# Mutating a nanobody against a universal stress protein

The target was a universal stress protein from Halorientalis.

Target sequence: MVFLVPYDGSELSKAALERATDFASDEEIIALTVIPSGRHYAEMKGWTDETVAADDVQSRLEAEVADIAPQATFEVVRTESRPPSAKIAKIIRRKAIAHDASVVFLGSAHAGRRTSPVSSIGPGVVSDESYDVYLARTRN

Starting nanobody, numbered sequentially along the chain: QVQLQESGGGLVQAGGSLRLSCAASGSTLSGDFVGWYRQAPGKQREFVAISLKRPTFYAGSVKGRFTISRDNAKNTVYLQMNSLEPEDTAVYYCNVAQVSAEYWGQGTQVTVSA

The predicted pose of the binder on its target:
């Protein structure tokens, strides 16, 4: 079985990845990262040092995923520089279906804030009946 | 607001069985994600089992020995624990995750003697 975890480096997406690792025993974990083109995404995330180029965004996110979930497979989808949240949600749904995912793990938008791109896509992802959605919260 | 009450804990010899119950009040469990966690003395709380809409998942250390189930008519979730080991000694907590909130029970002690 496959767990799909949309990951953008936010605390909510880190919590989602952590919960996926908690639940997995034999399941494959796929950390799915949608990376917009250009440097805008890196700048929005505060990754502005001299070593952060467009290609380095992927490497930085991959390293974060490996630190949290060493068994996870890292997968990237590249998009235009400012994709709408509905497009990101559609990409996630299509990937969940393509991988025959049983569960999609999202950080909870209902933790009282909509502070990340991943948290803003929950409604679009939750509306699909072909997989379950688990809403992870940050751990205390 | 959901309130959760665990029961069924106790002292059991290694190789024995226990069935934990978690009764919910204040809302129905149908459609919620329900699970069990445990905390041994001096350790962090760890995942045991969870029931989503379709699948169930288990921690590797309990897979094949523990079974989570629901009775929606009784608004109750169960954890059947077989082939218990001393390492299973812990306080067991029921957890209900909804879209907007997460709820925990008070816990029930399970003690497995050698």
């Amino acid at each position: 079985m496959v767990f799909l975890v949309p990951y953008d480096g936010s605390e909510l997406s880190k919590a989602a990845l952590e919960r996926a690792t908690d639940f997995a025993s034999d399941e494959e974990i796929i950390a799915l990262t949608v990376i917009p083109s250009g440097r805008h995404y890196a700048e929005m995330k505060g990754w502005t040092d001299e070593t952060v180029a467009a290609d380095d965004v992927q490497s930085r996110l991959e390293a974060e995923v490996a630190d949290i979930a060493p068994q996870a497979t890292f997968e990237v989808v590249r998009t235009e520089s400012r994709p709408p949240s509905a497009k990101i949600a559609k990409i996630i749904r299509r990937k969940a279906i393509a991988h025959d995912a049983s569960v999609v793990f999202l950080g909870s938008a209902h933790a009282g804030r909509r502070t990340s791109p991943v948290s803003s896509i929950g409604p679009g992802v939750v509306s699909d009946e072909s997989y379950d959605v688990y809403l992870a919260r940050t751990r205390n | 607001q959901v309130q959760l009450q665990e029961s069924g804990g106790g002292l059991v010899q290694a190789g024995g069985s226990l069935r934990l119950s978690c009764a919910a009040s204040g809302s129905t469990l149908s459609g919620d994600f329900v699970g069990w966690y445990r905390q041994a003395p001096g350790k962090q709380r760890e995942f045991v089992a969870i029931s989503l809409k379709r699948p169930t998942f288990y921690a590797g250390s309990v897979k094949g020995r523990f079974t989570i189930s629901r009775d929606n008519a009784k608004n109750t979730v169960y954890l059947q624990m077989n082939s218990l080991e001393p390492e299973d000694t812990a306080v067991y907590y029921c957890n209900v995750a909804q879209v907007s909130a997460e709820y925990w029970g008070q816990g029930t002690q399970v003690t497995v003697s050698a």

All structures and binding effects here were computed, not measured.

## Step 1: R54→M/S100→G

Relative to the starting nanobody, R54→M/S100→G sharply reduced predicted binding. In the binder's CDR2 loop, R54 had made a backbone hydrogen bond to target D132, while S100 in CDR3 had only grazed target H110 and R137. The variant could not be placed reliably, so neither mutation could be singled out. The start remained the incumbent.

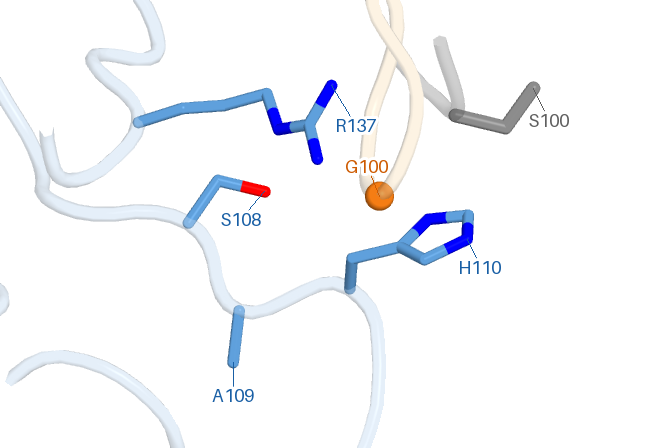
S100→G near target S108, H110 and R137, with the old side chain gray, the new one orange and the target's residues blue. Dashes in these pictures mark polar contacts in a single prediction; the text follows the consensus of the predictions, so the two can differ.

## Step 2: I50→L/R54→Y

For I50→L/R54→Y, predicted binding went steeply downward. Binder I50 had rested against target F23 and Y134. Leucine branches differently and may have fitted those rings poorly, but R54 changed too, and there was no dependable pose to inspect.

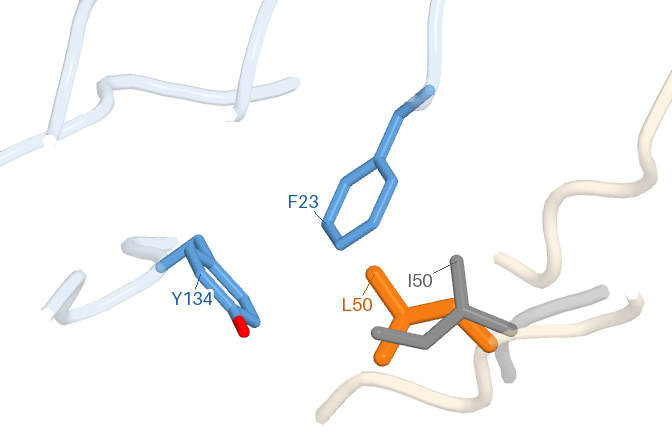
I50→L beside target F23 and Y134.

## Step 3: R54→G

With R54→G, the modelled complex seemed about as tightly bound. Glycine kept the backbone hydrogen bond to target D132, although binder K53 stopped packing against that residue. The arginine side chain apparently added little in this design. The mutation was not kept.

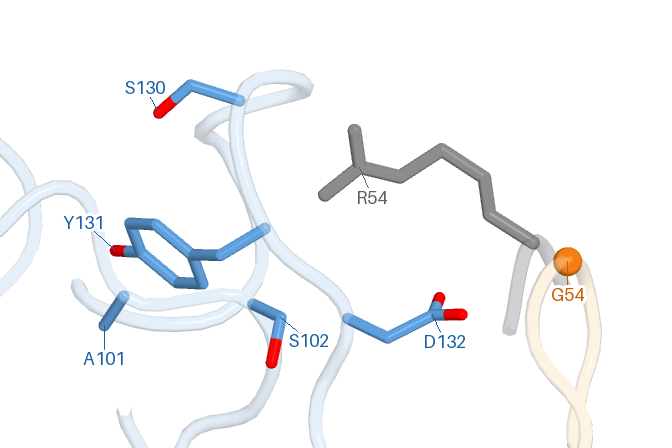
R54→G near target S130, Y131 and D132.

## Step 4: F33→W/F57→R

Adding F33→W/F57→R was predicted to make binding much weaker. Binder F33 in CDR1 had lain against target V133 and Y134, and F57 against target M1, F3, E27 and V103. A larger ring at the first site or a charge at the largely nonpolar second could have been disruptive, though no trustworthy pose emerged to say which.

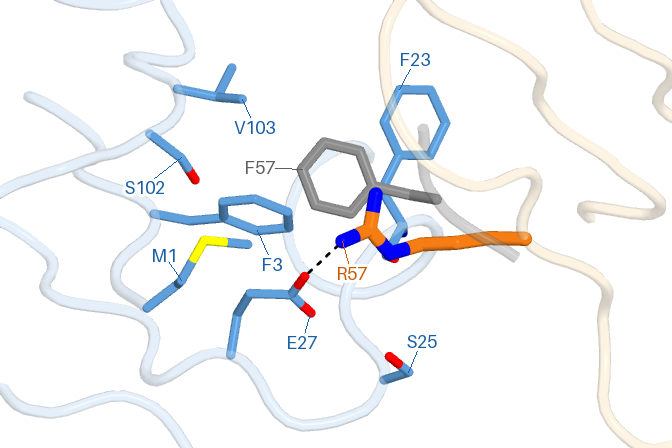
F57→R among target M1, F3, E27 and V103.

## Step 5: S100→Y/E102→Q

Introducing S100→Y/E102→Q greatly decreased predicted affinity. Both binder residues had been peripheral, with S100 brushing target H110 and R137, and E102 brushing target Y134 and R137. Such light contacts did not explain the loss, and the variant's placement was uncertain.

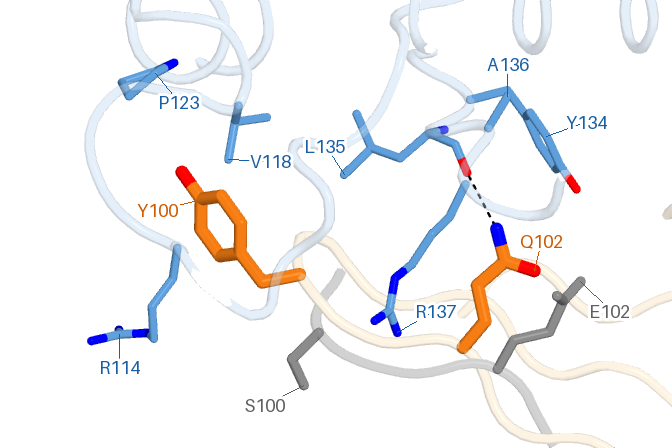
S100→Y/E102→Q near target R114, V118, Y134 and R137.

## Step 6: F57→Y

Compared with the incumbent, F57→Y reduced predicted binding. Tyrosine added only a hydroxyl to the ring that had touched target M1, F3, E27 and V103. Burying that polar group may have been costly, but no reliable pose was available to confirm it.

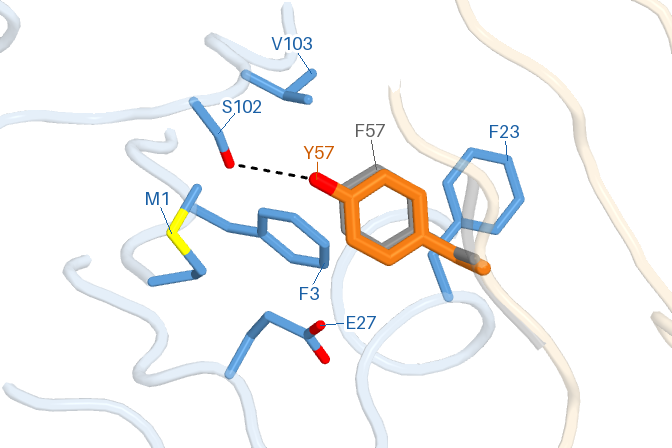
F57→Y among target M1, F3, E27 and V103.

## Step 7: K53→R/S100→L

Predicted binding moved downward with K53→R/S100→L. Binder K53 had leaned on target D132 and hydrogen-bonded to it through the backbone, while S100 had hardly met the target. Both replacements added bulk, but without a settled pose the cause stayed unclear.

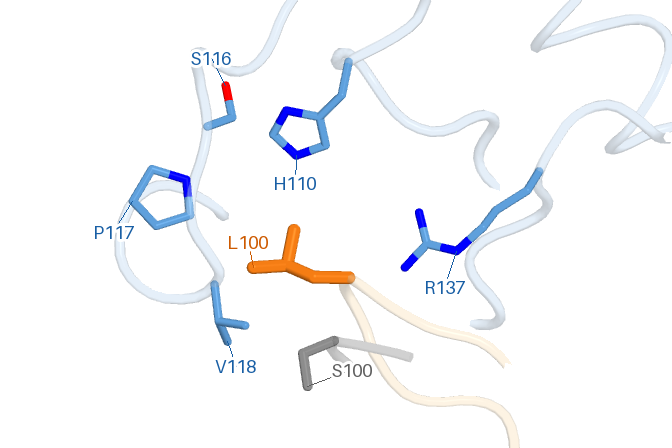
S100→L near target H110, P117 and R137.

## Step 8: P55→I/Q98→T

With P55→I/Q98→T, the modelled complex seemed more tightly bound, and the variant became the incumbent. Binder P55 had only skimmed target M1, V103 and D132. Isoleucine packed against target S102 and D132 and made a backbone hydrogen bond to D132, plausibly because it has the backbone NH that proline lacks.

In CDR3, T98 turned a glancing contact with target R137 into a backbone hydrogen bond, and binder A101 and E102 also engaged R137. Some contacts disappeared, including the salt bridge from binder K63 to target D26. Either mutation, or both, could have supplied the gain.

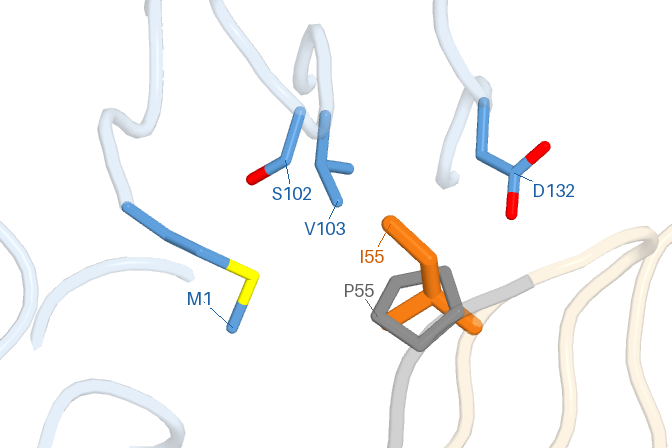
P55→I beside target M1, S102, V103 and D132.

## Step 9: R54→V

Adding R54→V was predicted to weaken binding. In the new incumbent, binder R54 had formed a salt bridge with target D132 and hydrogen bonds to the backbone of target E129 and Y131. Valine kept only the backbone bond to D132, suggesting that arginine's reach and charge now mattered.

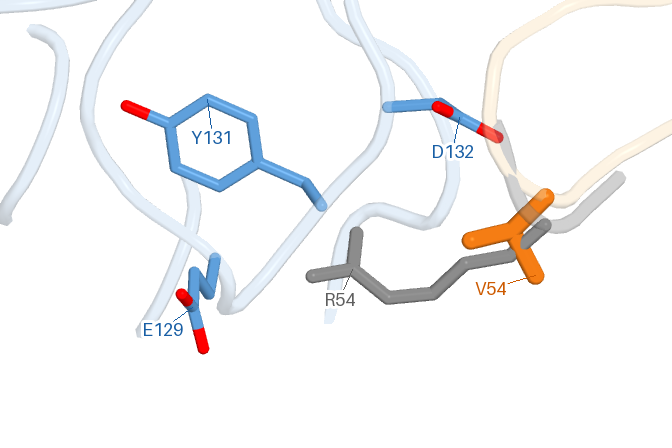
R54→V beside target E129, Y131 and D132.

## Step 10: R54→G

Introducing R54→G into this incumbent decreased predicted affinity. Glycine retained none of arginine's contacts with target E129, Y131 and D132. The pose shifted, and binder I55 lost its backbone bond to D132, although binder K53 gained a salt bridge there. The same mutation had been neutral in step 3, probably because the arginine side chain had less to lose then.

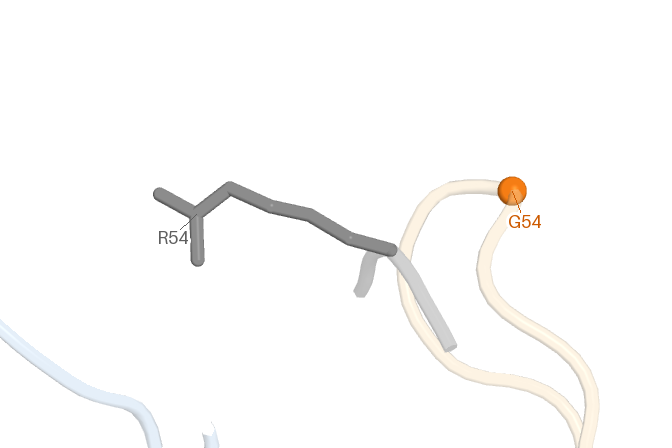
R54→G with the old binder laid onto the new pose and no target residue close enough to draw.

## Step 11: I55→N/V99→G

Relative to the incumbent, I55→N/V99→G greatly improved predicted binding, and both mutations were carried forward. Asparagine kept the backbone bond to target D132 and replaced isoleucine's packing with hydrogen bonds to D132 and the backbone of target S102. A small amide seemed well suited to those polar partners.

Binder V99 had packed against target L135 and made a backbone bond to target S108. Glycine bonded to target R137 instead, perhaps helped by its flexibility. Elsewhere, binder F57 regained contact with target M1 and E27, while binder A101 and E102 lost contacts with R137. The two mutations' contributions could not be separated.

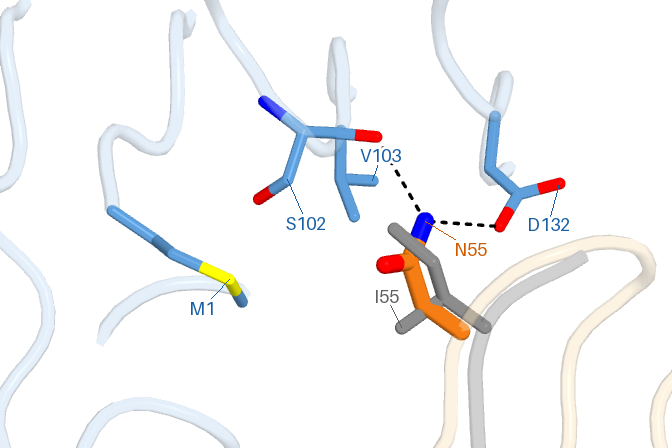
I55→N beside target M1, S102, V103 and D132.

## Step 12: R54→I/N55→V

For R54→I/N55→V, predicted binding fell steeply. Both new residues packed against the target and kept their backbone bonds to its D132. However, binder R54's salt bridge and hydrogen bond to target E129 vanished, as did N55's side-chain bonds to target S102 and D132. Nonpolar packing appeared to be a poor substitute for this polar network.

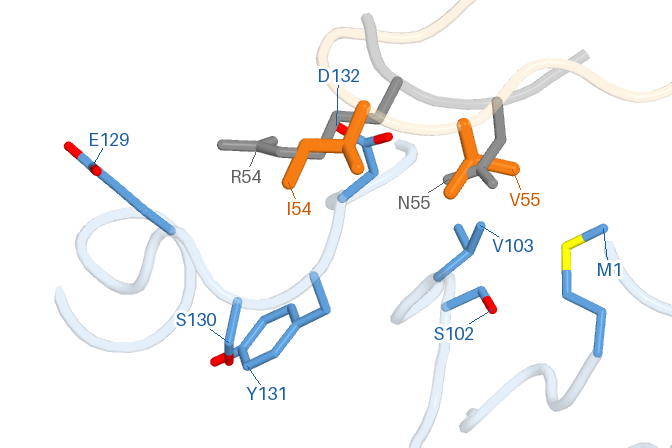
R54→I/N55→V near target S102, E129, Y131 and D132.

## Step 13: A97→N

With A97→N, the modelled complex seemed more tightly bound, making this the new incumbent. Binder A97 had made no lasting contact with the target. Asparagine reached far enough to hydrogen-bond to target Y134 and the backbone of target L135. As this was a lone mutation, those bonds were the likely source of the gain.

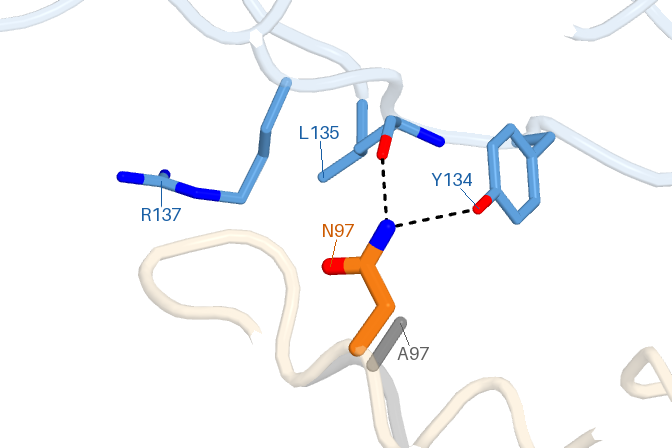
A97→N beside target Y134, L135 and R137.

## Step 14: E102→Q

Adding E102→Q was predicted to make binding weaker. Binder E102 had by now formed a salt bridge with target R139. Glutamine, similar in size but uncharged, found no steady partner, and binder N97 lost its bond to target L135. The negative charge seemed to help hold CDR3 in place.

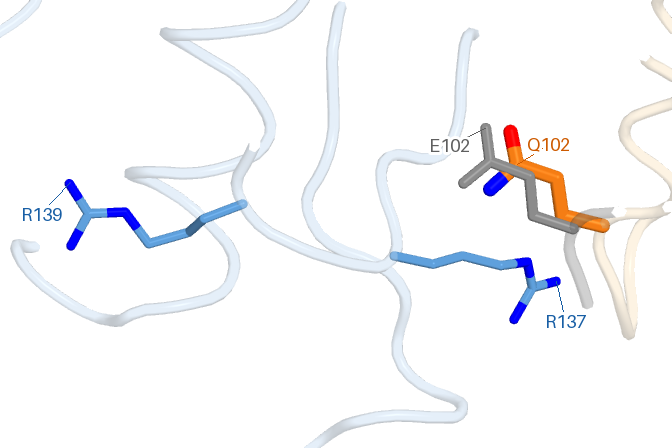
E102→Q near target R137 and R139.

## Step 15: K53→H/E102→W

Introducing K53→H/E102→W greatly decreased predicted affinity. Histidine lost binder K53's backbone bond to target D132. Tryptophan lay against target R19, Y134 and R137 but gave up the salt bridge to target R139. The added packing apparently could not offset those losses, and the incumbent stayed.

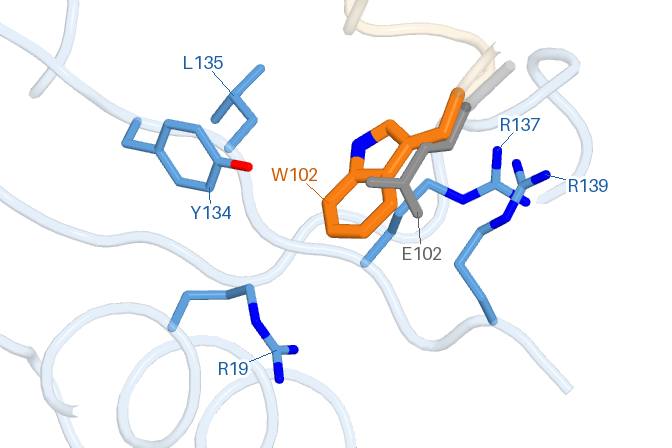
E102→W among target R19, Y134, R137 and R139.

## The final design: P55→N/A97→N/Q98→T/V99→G

The best design came from step 13. It had a confidently modelled interface and was predicted to bind far better than the start.

Final sequence: QVQLQESGGGLVQAGGSLRLSCAASGSTLSGDFVGWYRQAPGKQREFVAISLKRNTFYAGSVKGRFTISRDNAKNTVYLQMNSLEPEDTAVYYCNVNTGSAEYWGQGTQVTVSA

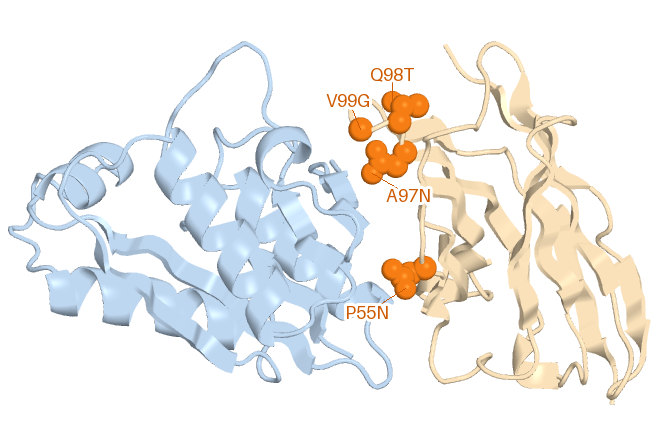
The whole final complex, with the target pale blue, the binder pale orange and the side chains that differ from the start as orange spheres.

## What this target wants from a binder

The predictions favored a polar CDR2 tip around target D132, with backbone hydrogen bonds from binder positions 53 to 55. The best design had a small amide at 55 and a long, positive arginine at 54, which mattered once it reached target E129, Y131 and D132.

Around that tip, binder F33, F47, I50, L52 and F57 supplied aromatic and aliphatic side chains for a largely nonpolar surface including target F3, F23, V103 and Y134. In CDR3, the predictions favored an amide at 97 for target Y134 and L135, and a negative charge at 102 for target R139. Binder T98 and G99 also belonged to improved designs, though neither was tested alone.

The predictions argued against adding polarity at binder position 57, neutralizing 102, or trading the polar bonds at 54 and 55 for hydrophobic packing. They also cautioned against assuming that a dispensable side chain stays dispensable after its neighbors change.